# Tuning an antibody against an HTH cro/C1-type protein

The target is an HTH cro/C1-type domain-containing protein from Sphingobacteriaceae: MSKDRKHKRNEHGINVLSKNIRKHRKLKGWTIQQLADKLDLDYSQISRMERGIVNSNVSIIFNIANILEIKAKELLDEDDV

The starting antibody Fv, numbered sequentially along each chain: VH: EVQLVESGGGLIQPGGSLRLSCVVSGFTVSSYVISWIRQAPGKGLEWVSVILTGGSTFYADSVKGRFTISRDSSQNTLYLQMNSLRAEDTAVYYCARLYDNPPAWGQGTLVTVSS VL: DIQMTQSPSPLSASVGDRVTITCQASQDIDDFLNWYQQKPGKAPKLLIHDATSLQAGVPSRFSGSGSGTDFTFTISSLQPEDIATYYCQQEFGARTTFGGGTKVEIK

All structures and outcomes here are computational predictions, untested by experiment.

## Step 1: heavy-chain T57W + D100Y

With T57W + D100Y, predicted binding is weaker. Heavy-chain Asp100, in CDR-H3, hydrogen-bonds to target Ser44 and forms a salt bridge with Arg48, while Thr57 has no lasting contact. The mutant cannot be placed reliably, but losing the charge opposite Arg48 is a plausible cause. The starting design remains the baseline.

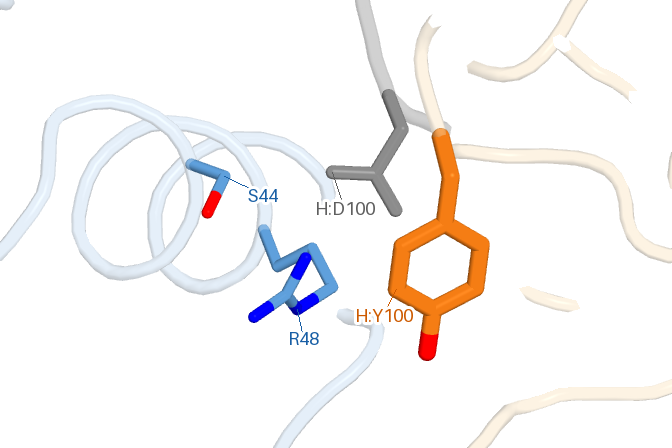
Heavy-chain D100Y near target Ser44 and Arg48, with the old side chain gray, the new one orange and target residues blue. Dashes in these pictures mark polar contacts in a single prediction; the text goes by what most predictions agree on, which may be fewer bonds.

## Step 2: heavy-chain N101Q + light-chain G93R

N101Q + G93R strengthens the modelled interaction. Light-chain Arg93, in CDR-L3, keeps glycine's backbone hydrogen bond to target Arg51 and adds a side chain that rests against Asn15 and hydrogen-bonds to it. Heavy-chain Gln101 brushes target Tyr43 and Ser44, where the shorter asparagine had no steady contact. Either may help, and both enter the baseline.

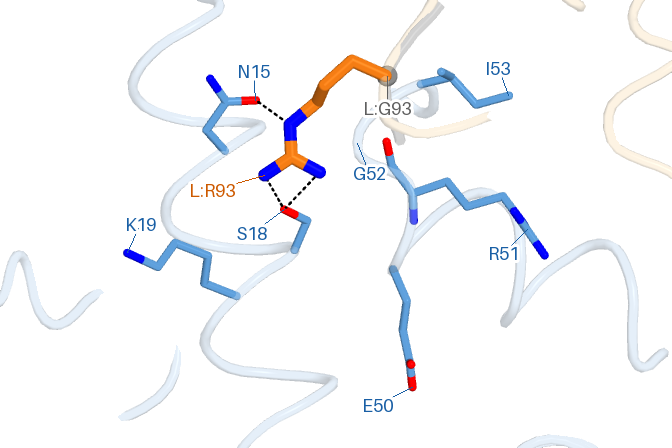
Light-chain G93R beside target Asn15 and Arg51.

## Step 3: heavy-chain V33E + G54A + light-chain R93Y

Predicted affinity decreases sharply with V33E + G54A + R93Y, and the baseline stays. Tyrosine replaces the light-chain arginine that bonds to target Asn15. Heavy-chain Val33 grazes target Arg48 and Ile53, while Gly54 has no stable contact. With the mutant's position uncertain, no single cause stands out.

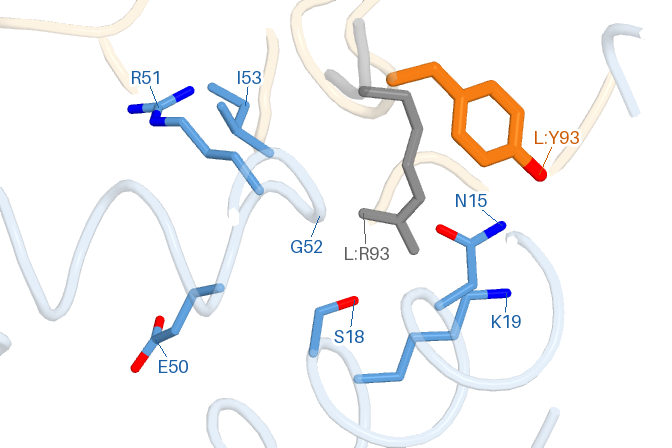
Light-chain R93Y near target Asn15, Arg51 and Gly52.

## Step 4: heavy-chain T53N + Y99H

T53N + Y99H gives weaker predicted binding and is dropped. Heavy-chain Tyr99 lies against target Ile53 and hydrogen-bonds through its backbone to Arg48, which Thr53 only skims. The smaller, more polar histidine may cover Ile53 less well, though no dependable structure emerges to show this.

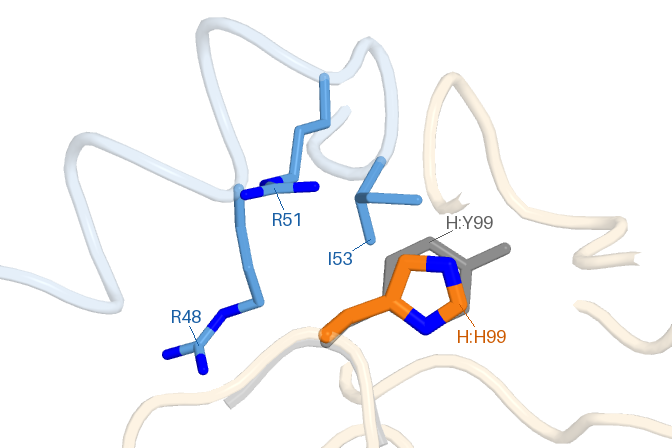
Heavy-chain Y99H among target Arg48, Arg51 and Ile53.

## Step 5: heavy-chain G55S + S56R

The modelled interaction gets much weaker with G55S + S56R, so neither is kept. These CDR-H2 positions sit lightly against target Lys6, His7 and Arg9. The mutant has no settled placement. Arginine may be repelled by this basic stretch, or losing glycine may strain the loop.

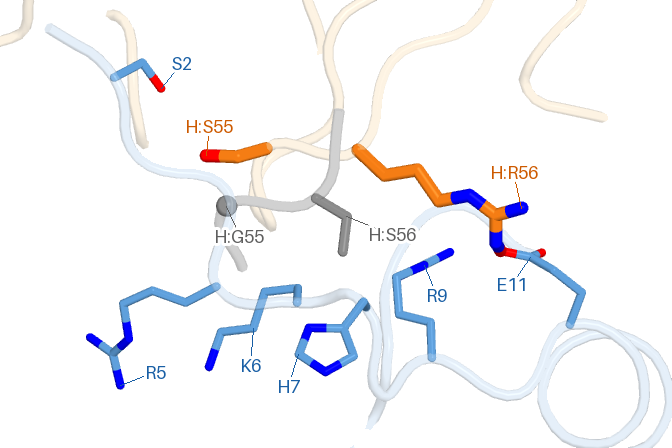
Heavy-chain G55S + S56R beside target Lys6, His7 and Arg9.

## Step 6: heavy-chain Y32L + D100R

Y32L + D100R lowers predicted affinity substantially, leaving the baseline unchanged. Heavy-chain Tyr32 only grazes target Arg48, but Asp100 forms a salt bridge with it. Reversing that charge probably turns attraction into repulsion, although the resulting complex is too uncertain to inspect.

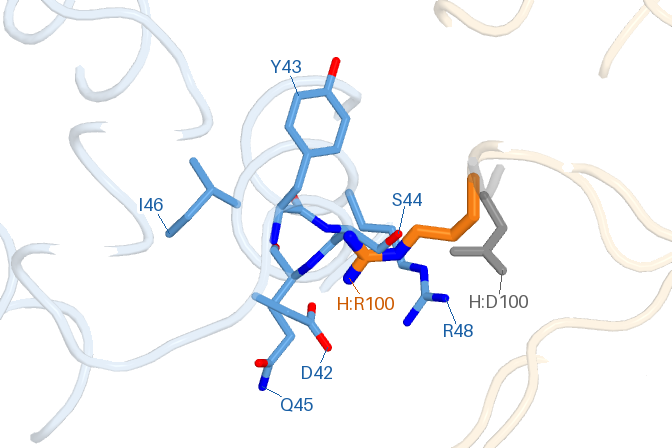
Heavy-chain D100R, laid onto the earlier design's pose, near target Ser44 and Arg48.

## Step 7: heavy-chain L52F + light-chain R93G

Predicted binding is much weaker with L52F + R93G, and the pair is discarded. Heavy-chain Leu52 nestles against target Ile53, where a rigid ring may fit poorly. Light-chain Gly93 has no side chain to offer target Asn15. Without a trustworthy structure, both explanations remain open.

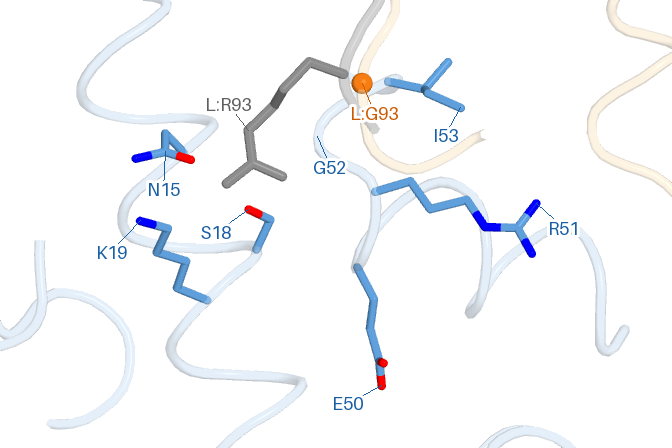
Light-chain R93G near target Asn15 and Arg51.

## Step 8: heavy-chain Q101N + light-chain Q55E + R93G

With Q101N + Q55E + R93G, the modelled interaction gets weaker, and the baseline holds. Light-chain Gly93 retains the backbone bond to target Arg51 but loses Asn15, and heavy-chain Asn101 no longer reaches Ser44. Light-chain Phe92 settles against target Lys19, while position 55 has no steady contact either way. Undoing step 2 likely accounts for the decline.

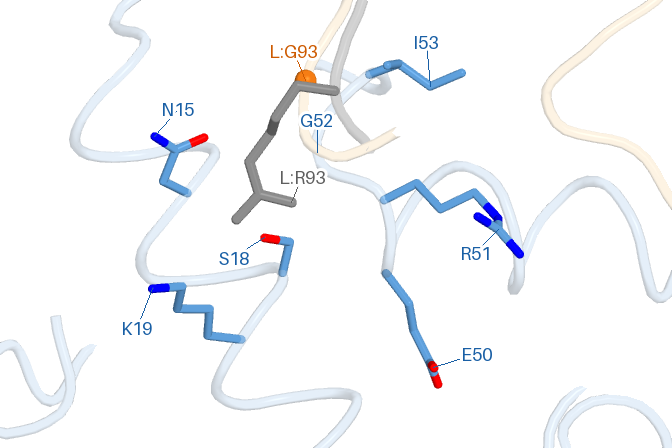
Light-chain R93G with target Asn15, Lys19 and Arg51.

## Step 9: heavy-chain S31E + light-chain T52S + F92Y

Predicted affinity increases with S31E + T52S + F92Y. Light-chain Tyr92 brushes target Asn15 and Lys19 as well as Arg51, which phenylalanine already reached. Heavy-chain Glu31 places a complementary charge near target Arg48, though contact stays slight. Light-chain position 52 remains uninvolved.

Elsewhere, heavy-chain Tyr99 gains packing against target Arg51, and light-chain Asp30 loses its salt bridge to Lys26. Credit cannot be divided among the mutations, and all join the baseline.

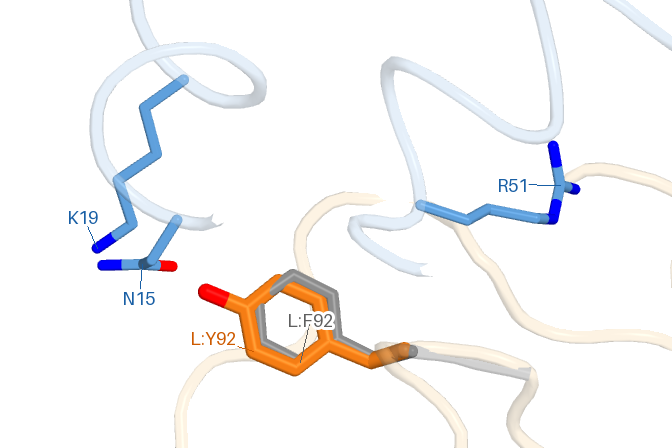
Light-chain F92Y beside target Asn15, Lys19 and Arg51.

## Step 10: heavy-chain V33D + L52F + light-chain R93N

V33D + L52F + R93N weakens predicted binding greatly and is set aside. Light-chain Arg93 now stretches from target Asn15 to the backbone of Glu50 and Arg51, a span asparagine probably cannot cover. Both heavy-chain mutations alter hydrophobic residues beside target Ile53. Any of these could matter, as the mutant finds no convincing placement.

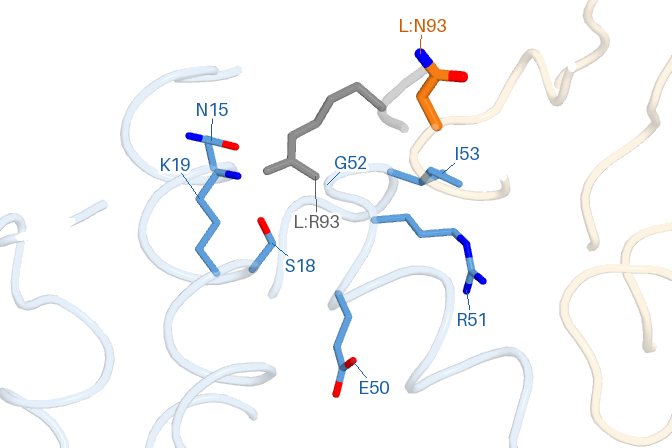
Light-chain R93N near target Asn15, Glu50, Arg51 and Gly52.

## Step 11: heavy-chain Y32K + light-chain D31E

The modelled interaction gets much stronger with Y32K + D31E, which becomes the baseline. Light-chain Glu31 keeps aspartate's salt bridge to target Arg22, perhaps with a more comfortable reach. Light-chain Arg93 regains packing against target Asn15 but also nears the positive Lys19. Heavy-chain Lys32 puts a like charge close to target Arg48, which tyrosine merely grazed. These contacts do not explain so large a gain.

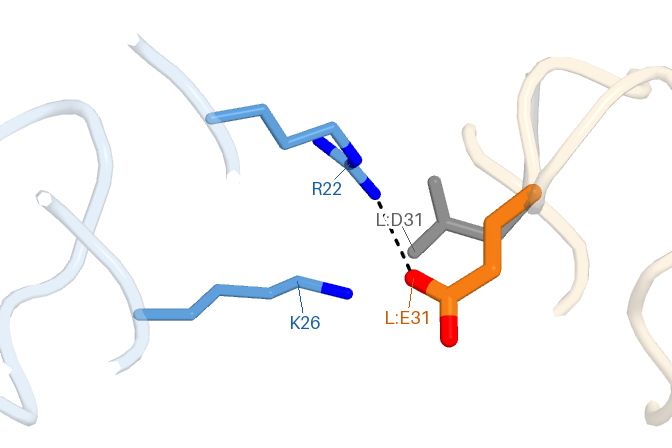
Light-chain D31E facing target Arg22 and Lys26.

## Step 12: light-chain E31D + R93G

E31D + R93G decreases predicted affinity, and neither is adopted. Light-chain Asp31 fails to hold target Arg22 here, although it did earlier. Gly93 keeps only its backbone bond to Arg51, giving up arginine's hydrogen bonds to Asn15 and Ser18 and its packing. Heavy-chain Tyr99 also slips off target Arg51. A restored salt bridge from light-chain Asp30 to target Lys26 apparently cannot compensate.

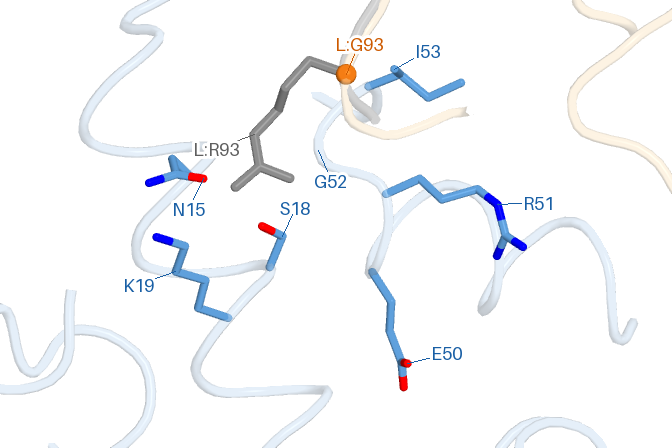
Light-chain R93G near target Asn15, Ser18, Arg51 and Gly52.

## Step 13: heavy-chain S56A + light-chain F32Y + E91F

With S56A + F32Y + E91F, predicted binding is far weaker, so the baseline stands. Light-chain Phe32 sits against target Arg22, Glu50 and Arg51, and Glu91 forms a salt bridge with Arg51. Heavy-chain Ser56 just skims target Arg9. The new arrangement is unresolved, but replacing Glu91 with an uncharged ring is the likeliest problem.

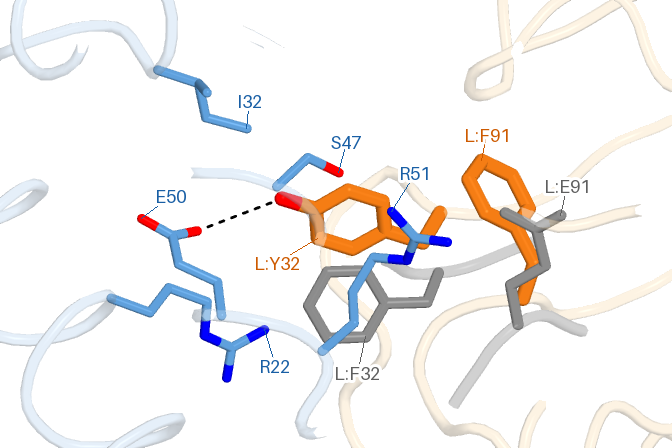
Light-chain F32Y + E91F around target Arg22, Glu50 and Arg51.

## Step 14: heavy-chain F58L + light-chain Y92F

The modelled interaction weakens with F58L + Y92F, and both are left behind. Heavy-chain Leu58 loses phenylalanine's light touch on target Arg9 and Glu11, although Leu52 now leans on Arg9. Light-chain Phe92 loses target Lys19, and heavy-chain Tyr99 stops packing against Arg51. That packing arrived alongside Tyr92, hinting at an indirect role for its hydroxyl.

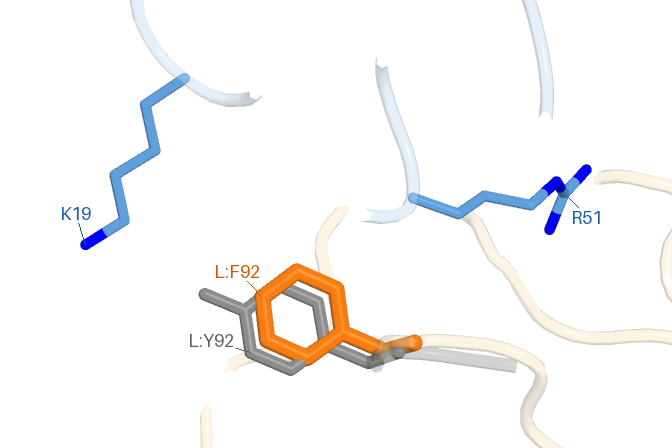
Light-chain Y92F beside target Lys19 and Arg51.

## Step 15: heavy-chain G54L + light-chain F32W

Predicted affinity decreases with G54L + F32W, so the baseline is retained. Light-chain Trp32 keeps target Glu50 and Arg51 but trades Arg22 for Ile32. Heavy-chain Leu54 gains contact with target His7. Target Lys19 now bonds with light-chain Asp30 and Tyr92 and no longer crowds Arg93. These changes look mostly helpful, so the cause is unclear; lost packing against Arg22 or loop strain may outweigh them.

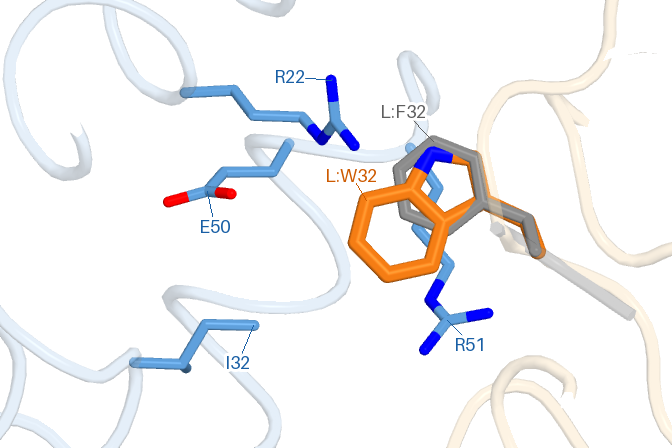
Light-chain F32W among target Arg22, Ile32, Glu50 and Arg51.

## Step 16: heavy-chain F58L + D100R

F58L + D100R makes predicted binding much weaker and is not carried forward. Heavy-chain Phe58 has only glancing contacts, whereas Asp100 bonds to target Ser44 and Arg48. The complex cannot be modelled with confidence. F58L did not have that effect in step 14, which points toward the charge reversal.

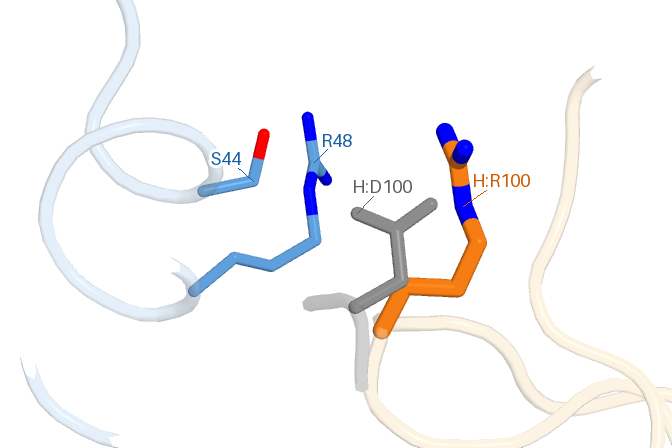
Heavy-chain D100R near target Ser44 and Arg48.

## Step 17: heavy-chain G54S + light-chain E31G

With G54S + E31G, the modelled interaction gets weaker, and the baseline is unchanged. Light-chain Gly31 only grazes target Arg22, and heavy-chain Tyr99 again loses its packing against Arg51. Heavy-chain position 54 has no steady contact before or after, making the lost Arg22 salt bridge the more likely cause.

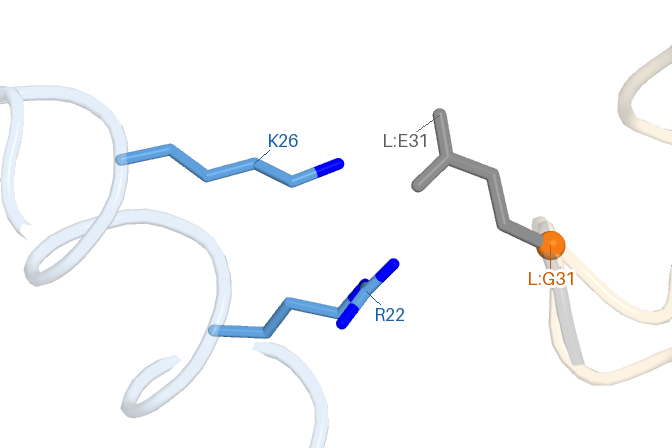
Light-chain E31G near target Arg22 and Lys26.

## The resulting design

The best design comes from step 11, with much stronger predicted binding than the start and a confidently modelled interface. It carries heavy-chain S31E + Y32K + N101Q and light-chain D31E + T52S + F92Y + G93R.

Its sequence: VH: EVQLVESGGGLIQPGGSLRLSCVVSGFTVSEKVISWIRQAPGKGLEWVSVILTGGSTFYADSVKGRFTISRDSSQNTLYLQMNSLRAEDTAVYYCARLYDQPPAWGQGTLVTVSS VL: DIQMTQSPSPLSASVGDRVTITCQASQDIDEFLNWYQQKPGKAPKLLIHDASSLQAGVPSRFSGSGSGTDFTFTISSLQPEDIATYYCQQEYRARTTFGGGTKVEIK

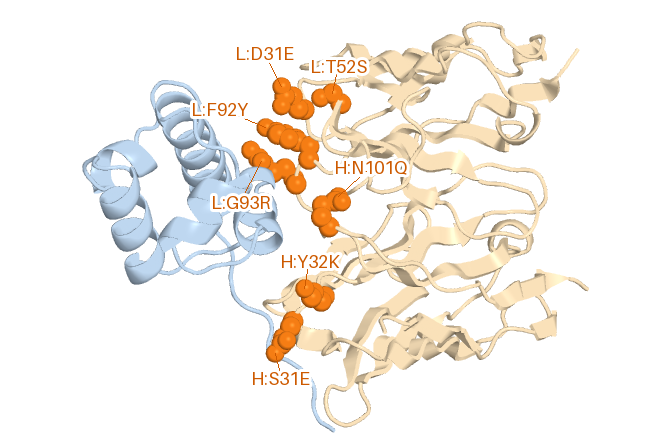
The final complex, with the target pale blue, the antibody pale orange and side chains that differ from the start as orange spheres.

## What this target wants

The predictions favor acidic side chains facing the target's arginines: heavy-chain Asp100 for Arg48, light-chain Asp30 and Glu31 for Arg22, and light-chain Asp50 and Glu91 for Arg51.

Around those salt bridges, they favor close packing, with heavy-chain Leu52 and Tyr99 against target Ile53 and light-chain Phe32 against Arg22, Glu50 and Arg51. Long polar side chains extend the interface. Light-chain Arg93 hydrogen-bonds to target Asn15, Ser18 and the Arg51 backbone, and heavy-chain Gln101 rests against Tyr43.

The models argue against removing those acids, replacing light-chain Arg93, enlarging heavy-chain Leu52 or light-chain Phe32, or putting arginine at heavy-chain 56 or 100. Positive charge is not ruled out everywhere, since heavy-chain Lys32 and light-chain Arg93 both sit near like charges in the best design. Because every mutation was tried with others, these preferences remain inferences.